# Side-chain requirements for an Fv against a RelE/ParE family protein

The site on this bacterial plasmid stabilization system protein, a member of the RelE/ParE family, posed a problem of mixed chemistry. Along one helix and its neighboring loops and strands, small residues and aromatic rings lay among glutamine, serine and glutamate side chains. An antibody Fv had to cover the nonpolar surface while leaving the polar groups either paired or open to water. Every verdict on whether binding rose, fell or held steady came from computation, as did every structure, and none was measured.

Target: MKQVVFHPLAEKELIDAAIYYEGQEPDLGEKYLAEVGQAVSFIAQYPEAGFIVRGSLRRLTLPKFPYYLLYRVLGNAQIRVLAVAHHKRRPKYWVDRE

Starting Fv: VH: EVQLVQSGPELKKPGASVKVSCKASGYTSTWDNMNWVRQAPGQGLEWMGWILTFPSKPTYADDFKGRFVFSLDTSVSTAYLQISSLKAEDTAVYYCERHVNESNWGQGTLVTVSS VL: DIQVTQSPSSLSASVGDRVTITCITSTDINSVINWYQQKPGKVPKLLISGSSNLQPGVPSRFSGSGSGTDFTLTISSLQPEDVATYYCLQATVTSATFGQGTKVEIK

A model of the two together, with the target as the first chain:
Amino acid sequence: MKQVVFHPLAEKELIDAAIYYEGQEPDLGEKYLAEVGQAVSFIAQYPEAGFIVRGSLRRLTLPKFPYYLLYRVLGNAQIRVLAVAHHKRRPKYWVDRE
Amino acid sequence: EVQLVQSGPELKKPGASVKVSCKASGYTSTWDNMNWVRQAPGQGLEWMGWILTFPSKPTYADDFKGRFVFSLDTSVSTAYLQISSLKAEDTAVYYCERHVNESNWGQGTLVTVSS
Amino acid sequence: DIQVTQSPSSLSASVGDRVTITCITSTDINSVINWYQQKPGKVPKLLISGSSNLQPGVPSRFSGSGSGTDFTLTISSLQPEDVATYYCLQATVTSATFGQGTKVEIK
């Protein structure tokens, strides 16, 4: 897998969470971004690692932060991250993202 | 295509430090990482950890927390492994490895620590 | 850190034999298993990713299988050029661990 692209709303979720964590204590936002980066690198190498939600849609839970990556494996070896979602958000709040 | 070229062999005394470089040629992405792997003479492979390109944050395996430091200089596409307070048991080949498009390995750097 | 046990530590077989190497891994829901080959004096080479995905240019006599914690690398018909040490790796988002290695020799 060669390329990972974020949906604009997923990118906003990522940035907003990083800002929130950095406001809680110094360097916490950076730790969050590093864990997201590790997870993105992992799914780029192993797109089938995430739990199947339906069809090409998969989720991967972050180890230390209460978030998951929701992503789609596309036919041209591209991965699209549709959400960087807090575990406590309403289920499937992302259903209209493509 | 992508090549990783490591610095040459090092001969060091116990207590010294060493810095191994790994220069990547070719494209790197924001979500790239560089792995470090150790192989002592006649022994198996040990994953030491990795460093992400952004936010340039290292992660270390438990046995490599302390004297081992990963860093990047993205302006010259080079990753570094620094080992301080060298011990005889640090004698090994150190590999860099990259998982962007496929698994690519540096040629290895032999570090020998002897009195 | 995750635990990986590879067996056997060495084996000796004849050309044409079926060879099986086993990797027992930690239970982790977000993990993958890779298999590497290292020929004497060479750098490691990825053979199989994600338990069963054969890498480009790797002969079809190599295959990977398994699920849960039990994984297997199989060489269906051992060839002289397959003399090497083989490693499994369990990788997660935050860590990785190699098996101890299996040295394969020709009788």

Numbering is sequential along each chain. Binder residues are labeled VH or VL, and unlabeled residues belong to the target. In the starting model, VH lay along the helix from L33 to Q45 and reached F6, while VL covered F42, Y46, L60 and P63. Each round modified the incumbent, the best design up to that point, and was compared with it.

## The helix face and its borders

In round 1, VH N33R + VL A91V ranked level with the starting design and was not kept. In CDR-H1, the arginine preserved the asparagine's hydrogen bond to S41 and added one to the Q38 backbone. In CDR-L3, valine rested against F42 and Y46, where alanine had only grazed F42. VH N101 also gained a hydrogen bond to the M1 backbone. The contacts did not explain why these additions brought no advantage.

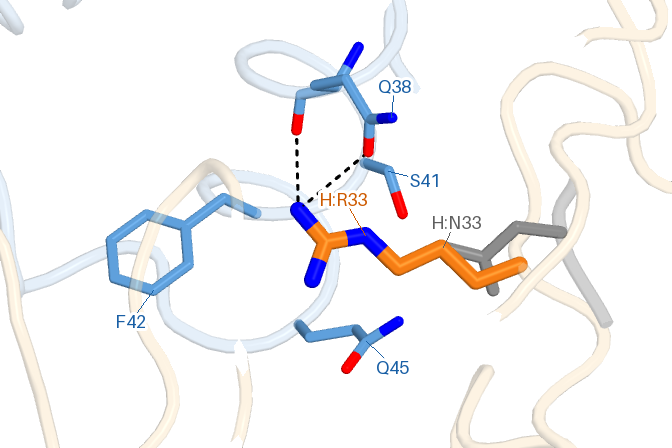
VH N33R near target Q38, S41 and Q45, with the old side chain gray, the new one orange and target residues blue. The close-ups each come from a single predicted structure, whose polar contacts are dashed; the discussion ignores those that don't recur across predictions.

Round 2, VL V32Y + VL V93N, ranked far lower and was discarded. The CDR-L1 valine had touched F42, Y46 and A49, and the CDR-L3 valine Q38, A39, F42 and P63. The variant could not be placed reliably on the target. Crowding by tyrosine or the polarity of asparagine could each have disrupted this largely nonpolar patch.

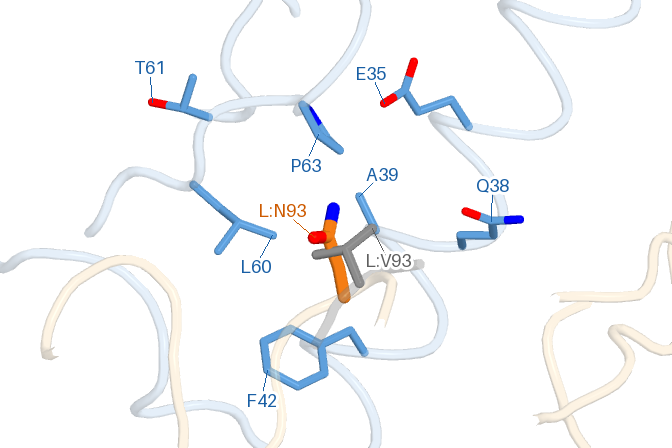
VL V93N with target Q38, A39, F42 and P63.

VH W50H + VL N30W, in round 3, left predicted binding about the same, and the incumbent stood. In CDR-H2, histidine only brushed Q38, against which tryptophan had rested. In CDR-L1, the asparagine's contact with L60 and hydrogen bond to the T61 backbone disappeared, and the new tryptophan found no stable partner. Neither original side chain therefore appeared essential.

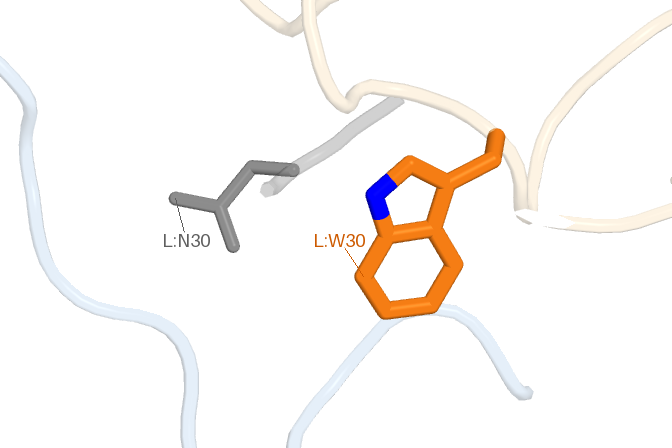
VL N30W, with the old binder overlaid on the new pose and no target residue near enough to draw.

Round 4 combined VH L52I + VL G50D and came out even, so neither substitution was retained. The CDR-H2 isoleucine kept leucine's contacts with G37 and Q38 but lost A34. In CDR-L2, a glycine at the edge of Y46 became an aspartate close to E48. Like charges repel, although the pair of substitutions showed no net penalty.

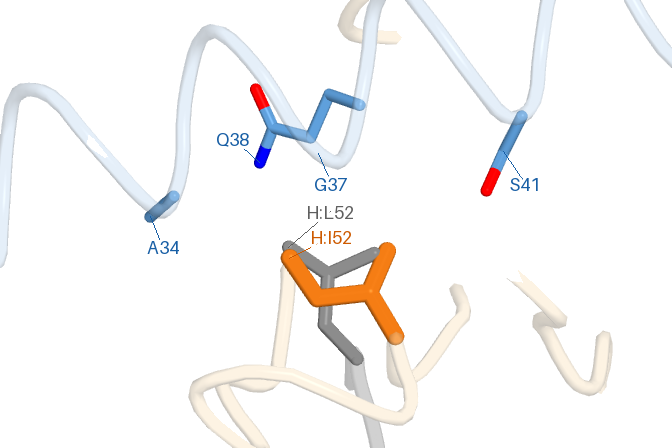
VH L52I beside target A34, G37 and Q38.

In round 5, VL S49G + VL T92S performed comparably in silico and was set aside. Glycine removed the framework serine's faint contact with Y46, while serine in CDR-L3 skimmed F42 just as threonine had. Both positions seemed peripheral enough to tolerate trimming.

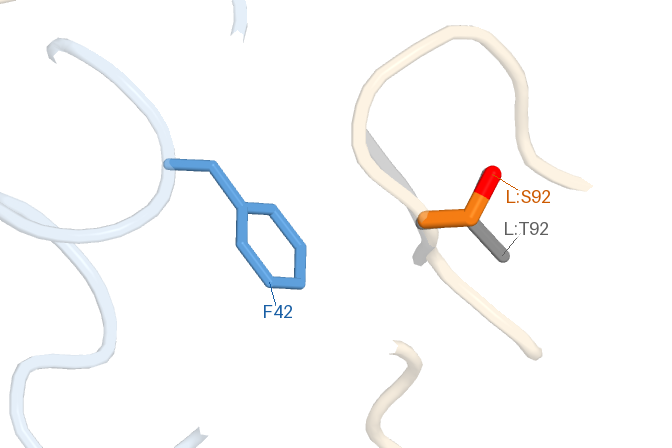
VL T92S next to target F42.

## Around F42, Q45 and Y46

VL A91W, tested alone in round 6, was a far poorer predicted binder and was rejected. Alanine had made only glancing contact with F42, and with tryptophan no dependable binding geometry emerged. The space beside F42 and Y46, which had accepted valine in round 1, was probably too small for an indole ring.

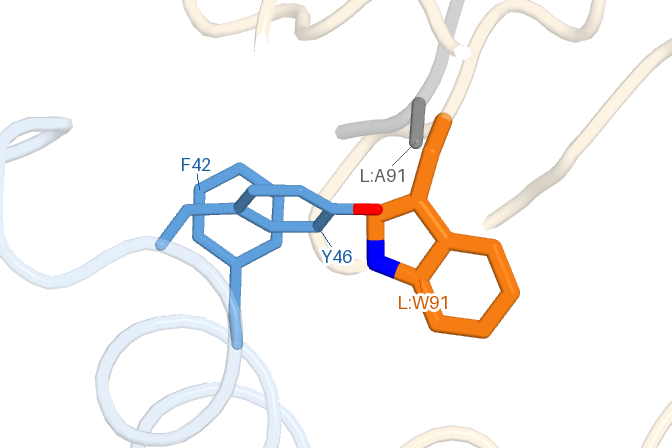
VL A91W with target F42 and Y46.

Round 7 introduced VH H99F + VL V93I, which ranked higher and became the incumbent. In CDR-H3, phenylalanine gave up histidine's hydrogen bond to Q45 but still lay against that residue. Isoleucine retained valine's contacts with Q38, A39, F42 and P63 and extended to L60. Fuller occupation of this hydrophobic recess was a plausible cause, although the effects of the two substitutions were not separated.

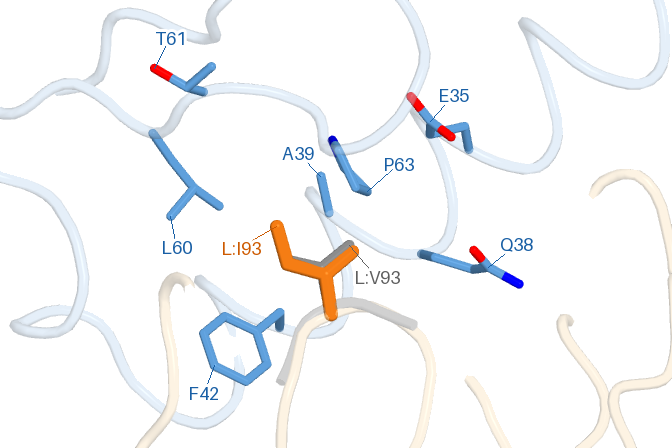
VL V93I among target A39, F42, L60 and P63.

In round 8, VL N34D + VL A91V came out ahead in the prediction, and both were carried forward. The CDR-L1 aspartate contacted and hydrogen-bonded to Y46 as asparagine had, and a carboxylate may accept a stronger bond from the tyrosine hydroxyl. VL A91 had touched Y46 in this background, whereas valine spanned both F42 and Y46. Either change could have contributed, and the same valine had been part of a neutral pair in round 1.

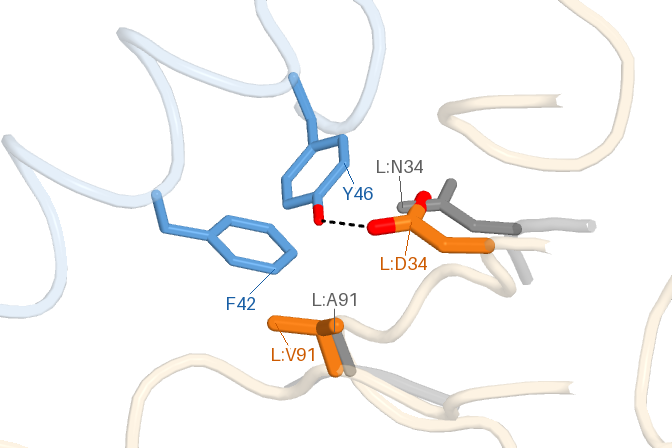
VL N34D + VL A91V beside target F42 and Y46.

VH N101V + VL D34W underperformed in silico by a wide margin in round 9 and was dropped. The CDR-H3 asparagine had hydrogen-bonded to the M1 backbone, and the aspartate to Y46. The variant gave no trustworthy model of the complex. A valine side chain cannot form hydrogen bonds, and tryptophan replaces a compact acceptor with a bulky ring, so either could have been responsible.

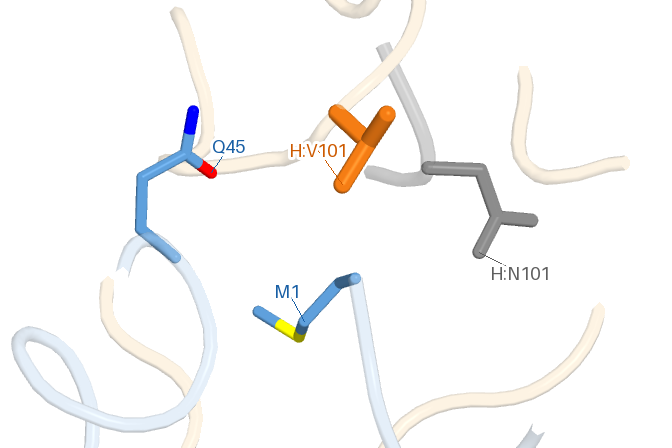
VH N101V near target M1 and Q45.

## The F6 patch and the CDR-L3 surface

Round 10, VH W31F + VH F99H, ranked lower, leaving the incumbent in place. The CDR-H1 tryptophan had covered G37 and V40 on the helix and reached F6 on a strand, whereas phenylalanine kept only the helix contacts. VH F99 had touched M1 as well as Q45 in the incumbent, and the restored histidine touched only Q45. Both substitutions thus appeared to reduce nonpolar coverage.

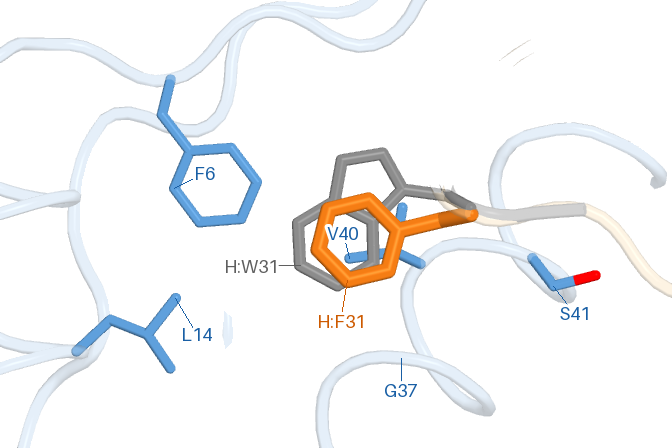
VH W31F with target F6, G37, V40 and S41.

In round 11, VH W31F + VL T92I came out behind in the prediction and was not adopted. The F6 contact vanished again, while isoleucine, like threonine, hardly met F42. A contact gained between VH W50 and Q38 did not compensate. The repeated pattern suggested that the reach of tryptophan mattered, although VH W31F was never tested alone.

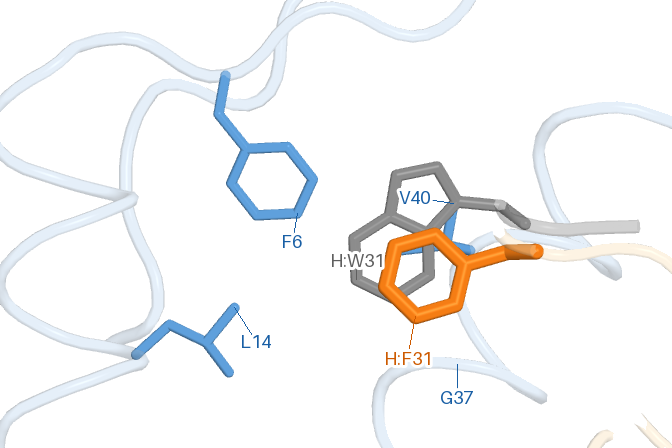
VH W31F with target F6, L14, G37 and V40.

Round 12 made the single substitution VL V91I, which gave a poorer predicted binder, so valine stayed. Both side chains lay against F42 and Y46, and the contacts offered no explanation. Together with round 6, the result suggested a size limit near that of valine.

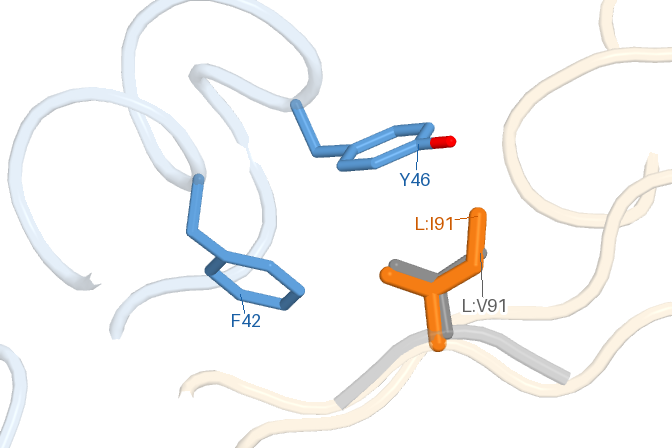
VL V91I beside target F42 and Y46.

With VH P55T + VL I93W, round 13 ranked far lower, and the incumbent was retained. The CDR-H2 proline had rested on L33 and A34, and the isoleucine had occupied the recess by F42, L60 and P63. How the variant would sit on the target remained unresolved. Tryptophan may have overfilled the recess, though removing proline could also have altered the VH loop.

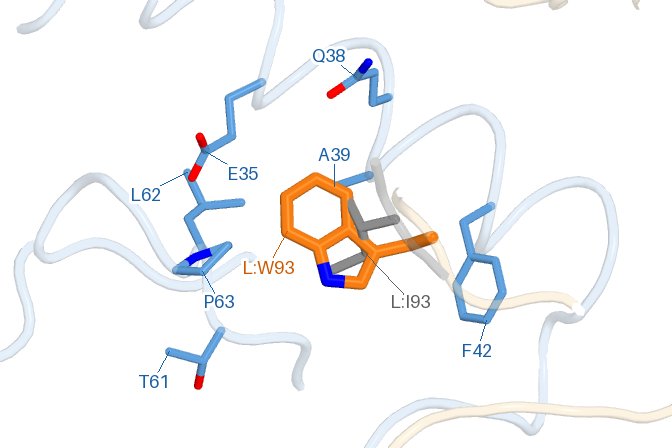
VL I93W among target Q38, A39, F42 and P63.

## The surroundings of Q38 and S41

VH D32N, in round 14, underperformed in silico and was discarded. This CDR-H1 aspartate had only grazed M1. Asparagine grazed both M1 and S41, and VH W50 gained contact with Q38. These small shifts did not account for the decline, which might have reflected an indirect role for the negative charge.

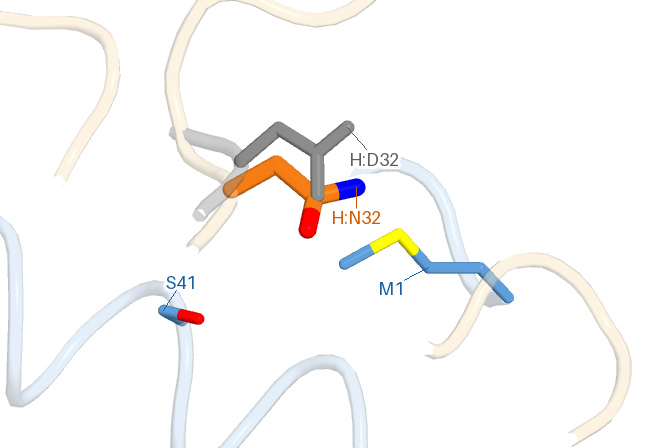
VH D32N near target M1 and S41.

Round 15 paired VH T59Y + VL T92F and came out behind the incumbent in the prediction, so neither was kept. The CDR-H2 threonine had hydrogen-bonded to Q38, which the much longer tyrosine merely brushed. Phenylalanine remained as marginal to F42 as the threonine it replaced. VH W50 and VL T94 gained contact with Q38, but VL V32 lost F42. The missing hydrogen bond and the thinner coverage of F42 were both possible causes.

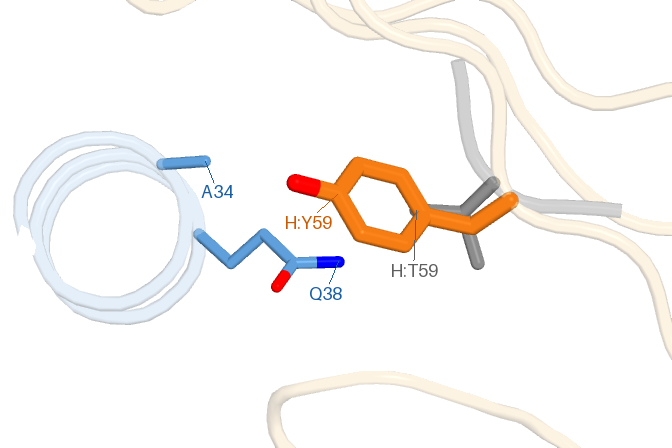
VH T59Y beside target A34 and Q38.

In round 16, VL I93E produced a far poorer predicted binder and was rejected. Isoleucine had contacted Q38, A39, F42, L60 and P63, whereas the glutamate variant could not be positioned with confidence. Burying a carboxylate among mostly nonpolar groups probably cost too much in desolvation. This isolated change supported the preference for an aliphatic side chain suggested by rounds 2, 7 and 13.

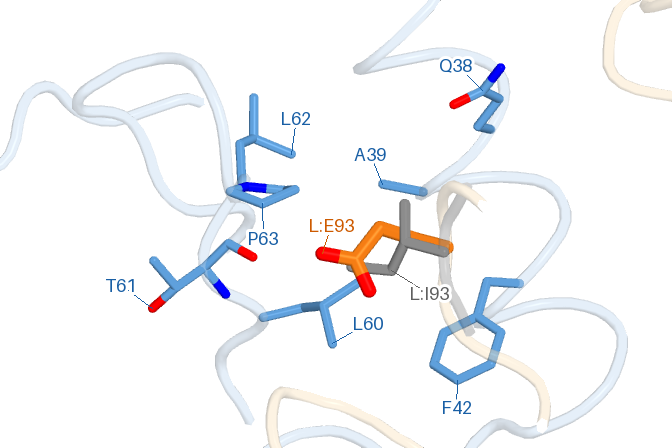
VL I93E among target A39, F42, L60 and P63.

Round 17 tested VH N33R alone, which outperformed the incumbent in silico and replaced it. Asparagine had hydrogen-bonded to S41, whereas arginine lay along S41 and hydrogen-bonded to Q45. Elsewhere, VH W50 gained a hydrogen bond to Q38, and VH K57 met E30 in a salt bridge. In the neutral pair of round 1, the same arginine had bonded to S41 and the Q38 backbone instead. One possible reading was that VH H99F had since freed Q45 for a new partner, though the backgrounds also differed in VL.

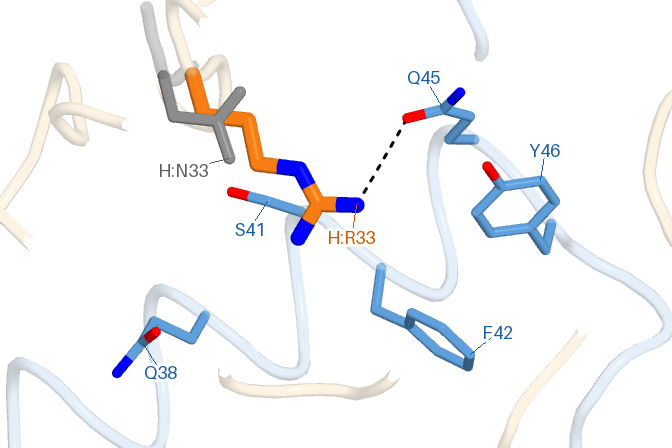
VH N33R with target Q38, S41, F42, Q45 and Y46.

## The interface as a whole

The round 17 design was the best overall and ranked far higher than the start. It carried VH N33R + VH H99F + VL N34D + VL A91V + VL V93I, and its interface was predicted with confidence.

Final Fv: VH: EVQLVQSGPELKKPGASVKVSCKASGYTSTWDRMNWVRQAPGQGLEWMGWILTFPSKPTYADDFKGRFVFSLDTSVSTAYLQISSLKAEDTAVYYCERFVNESNWGQGTLVTVSS VL: DIQVTQSPSSLSASVGDRVTITCITSTDINSVIDWYQQKPGKVPKLLISGSSNLQPGVPSRFSGSGSGTDFTLTISSLQPEDVATYYCLQVTITSATFGQGTKVEIK

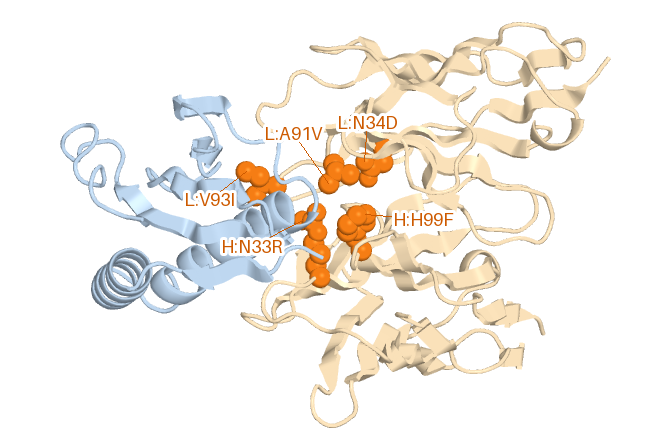
The whole final complex, with the target pale blue, the binder pale orange and side chains that differ from the start as orange spheres.

The predictions favored closely sized aliphatic residues around F42 and Y46: isoleucine at VL 93 to reach L60, and valine at VL 91 against both rings, alongside the original VL V32. The Y46 hydroxyl was suited by a compact acceptor at VL 34, aspartate in the best design. On the VH side, they favored tryptophan at VH 31 to span the helix and F6, aspartate at VH 32, and arginine at VH 33 bonding to Q45 with phenylalanine at VH 99 also against it. Threonine at VH 59 supplied a short polar partner for Q38. Several of these preferences rested on paired substitutions.

VH 50 and VL 30, 49 and 50 appeared more permissive. The predictions argued most directly against side chains larger than valine at VL 91, a negative charge at VL 93 and neutralizing VH D32. Less directly, they disfavored shrinking VH W31 or placing large aromatic rings at VL 32, 34 or 93.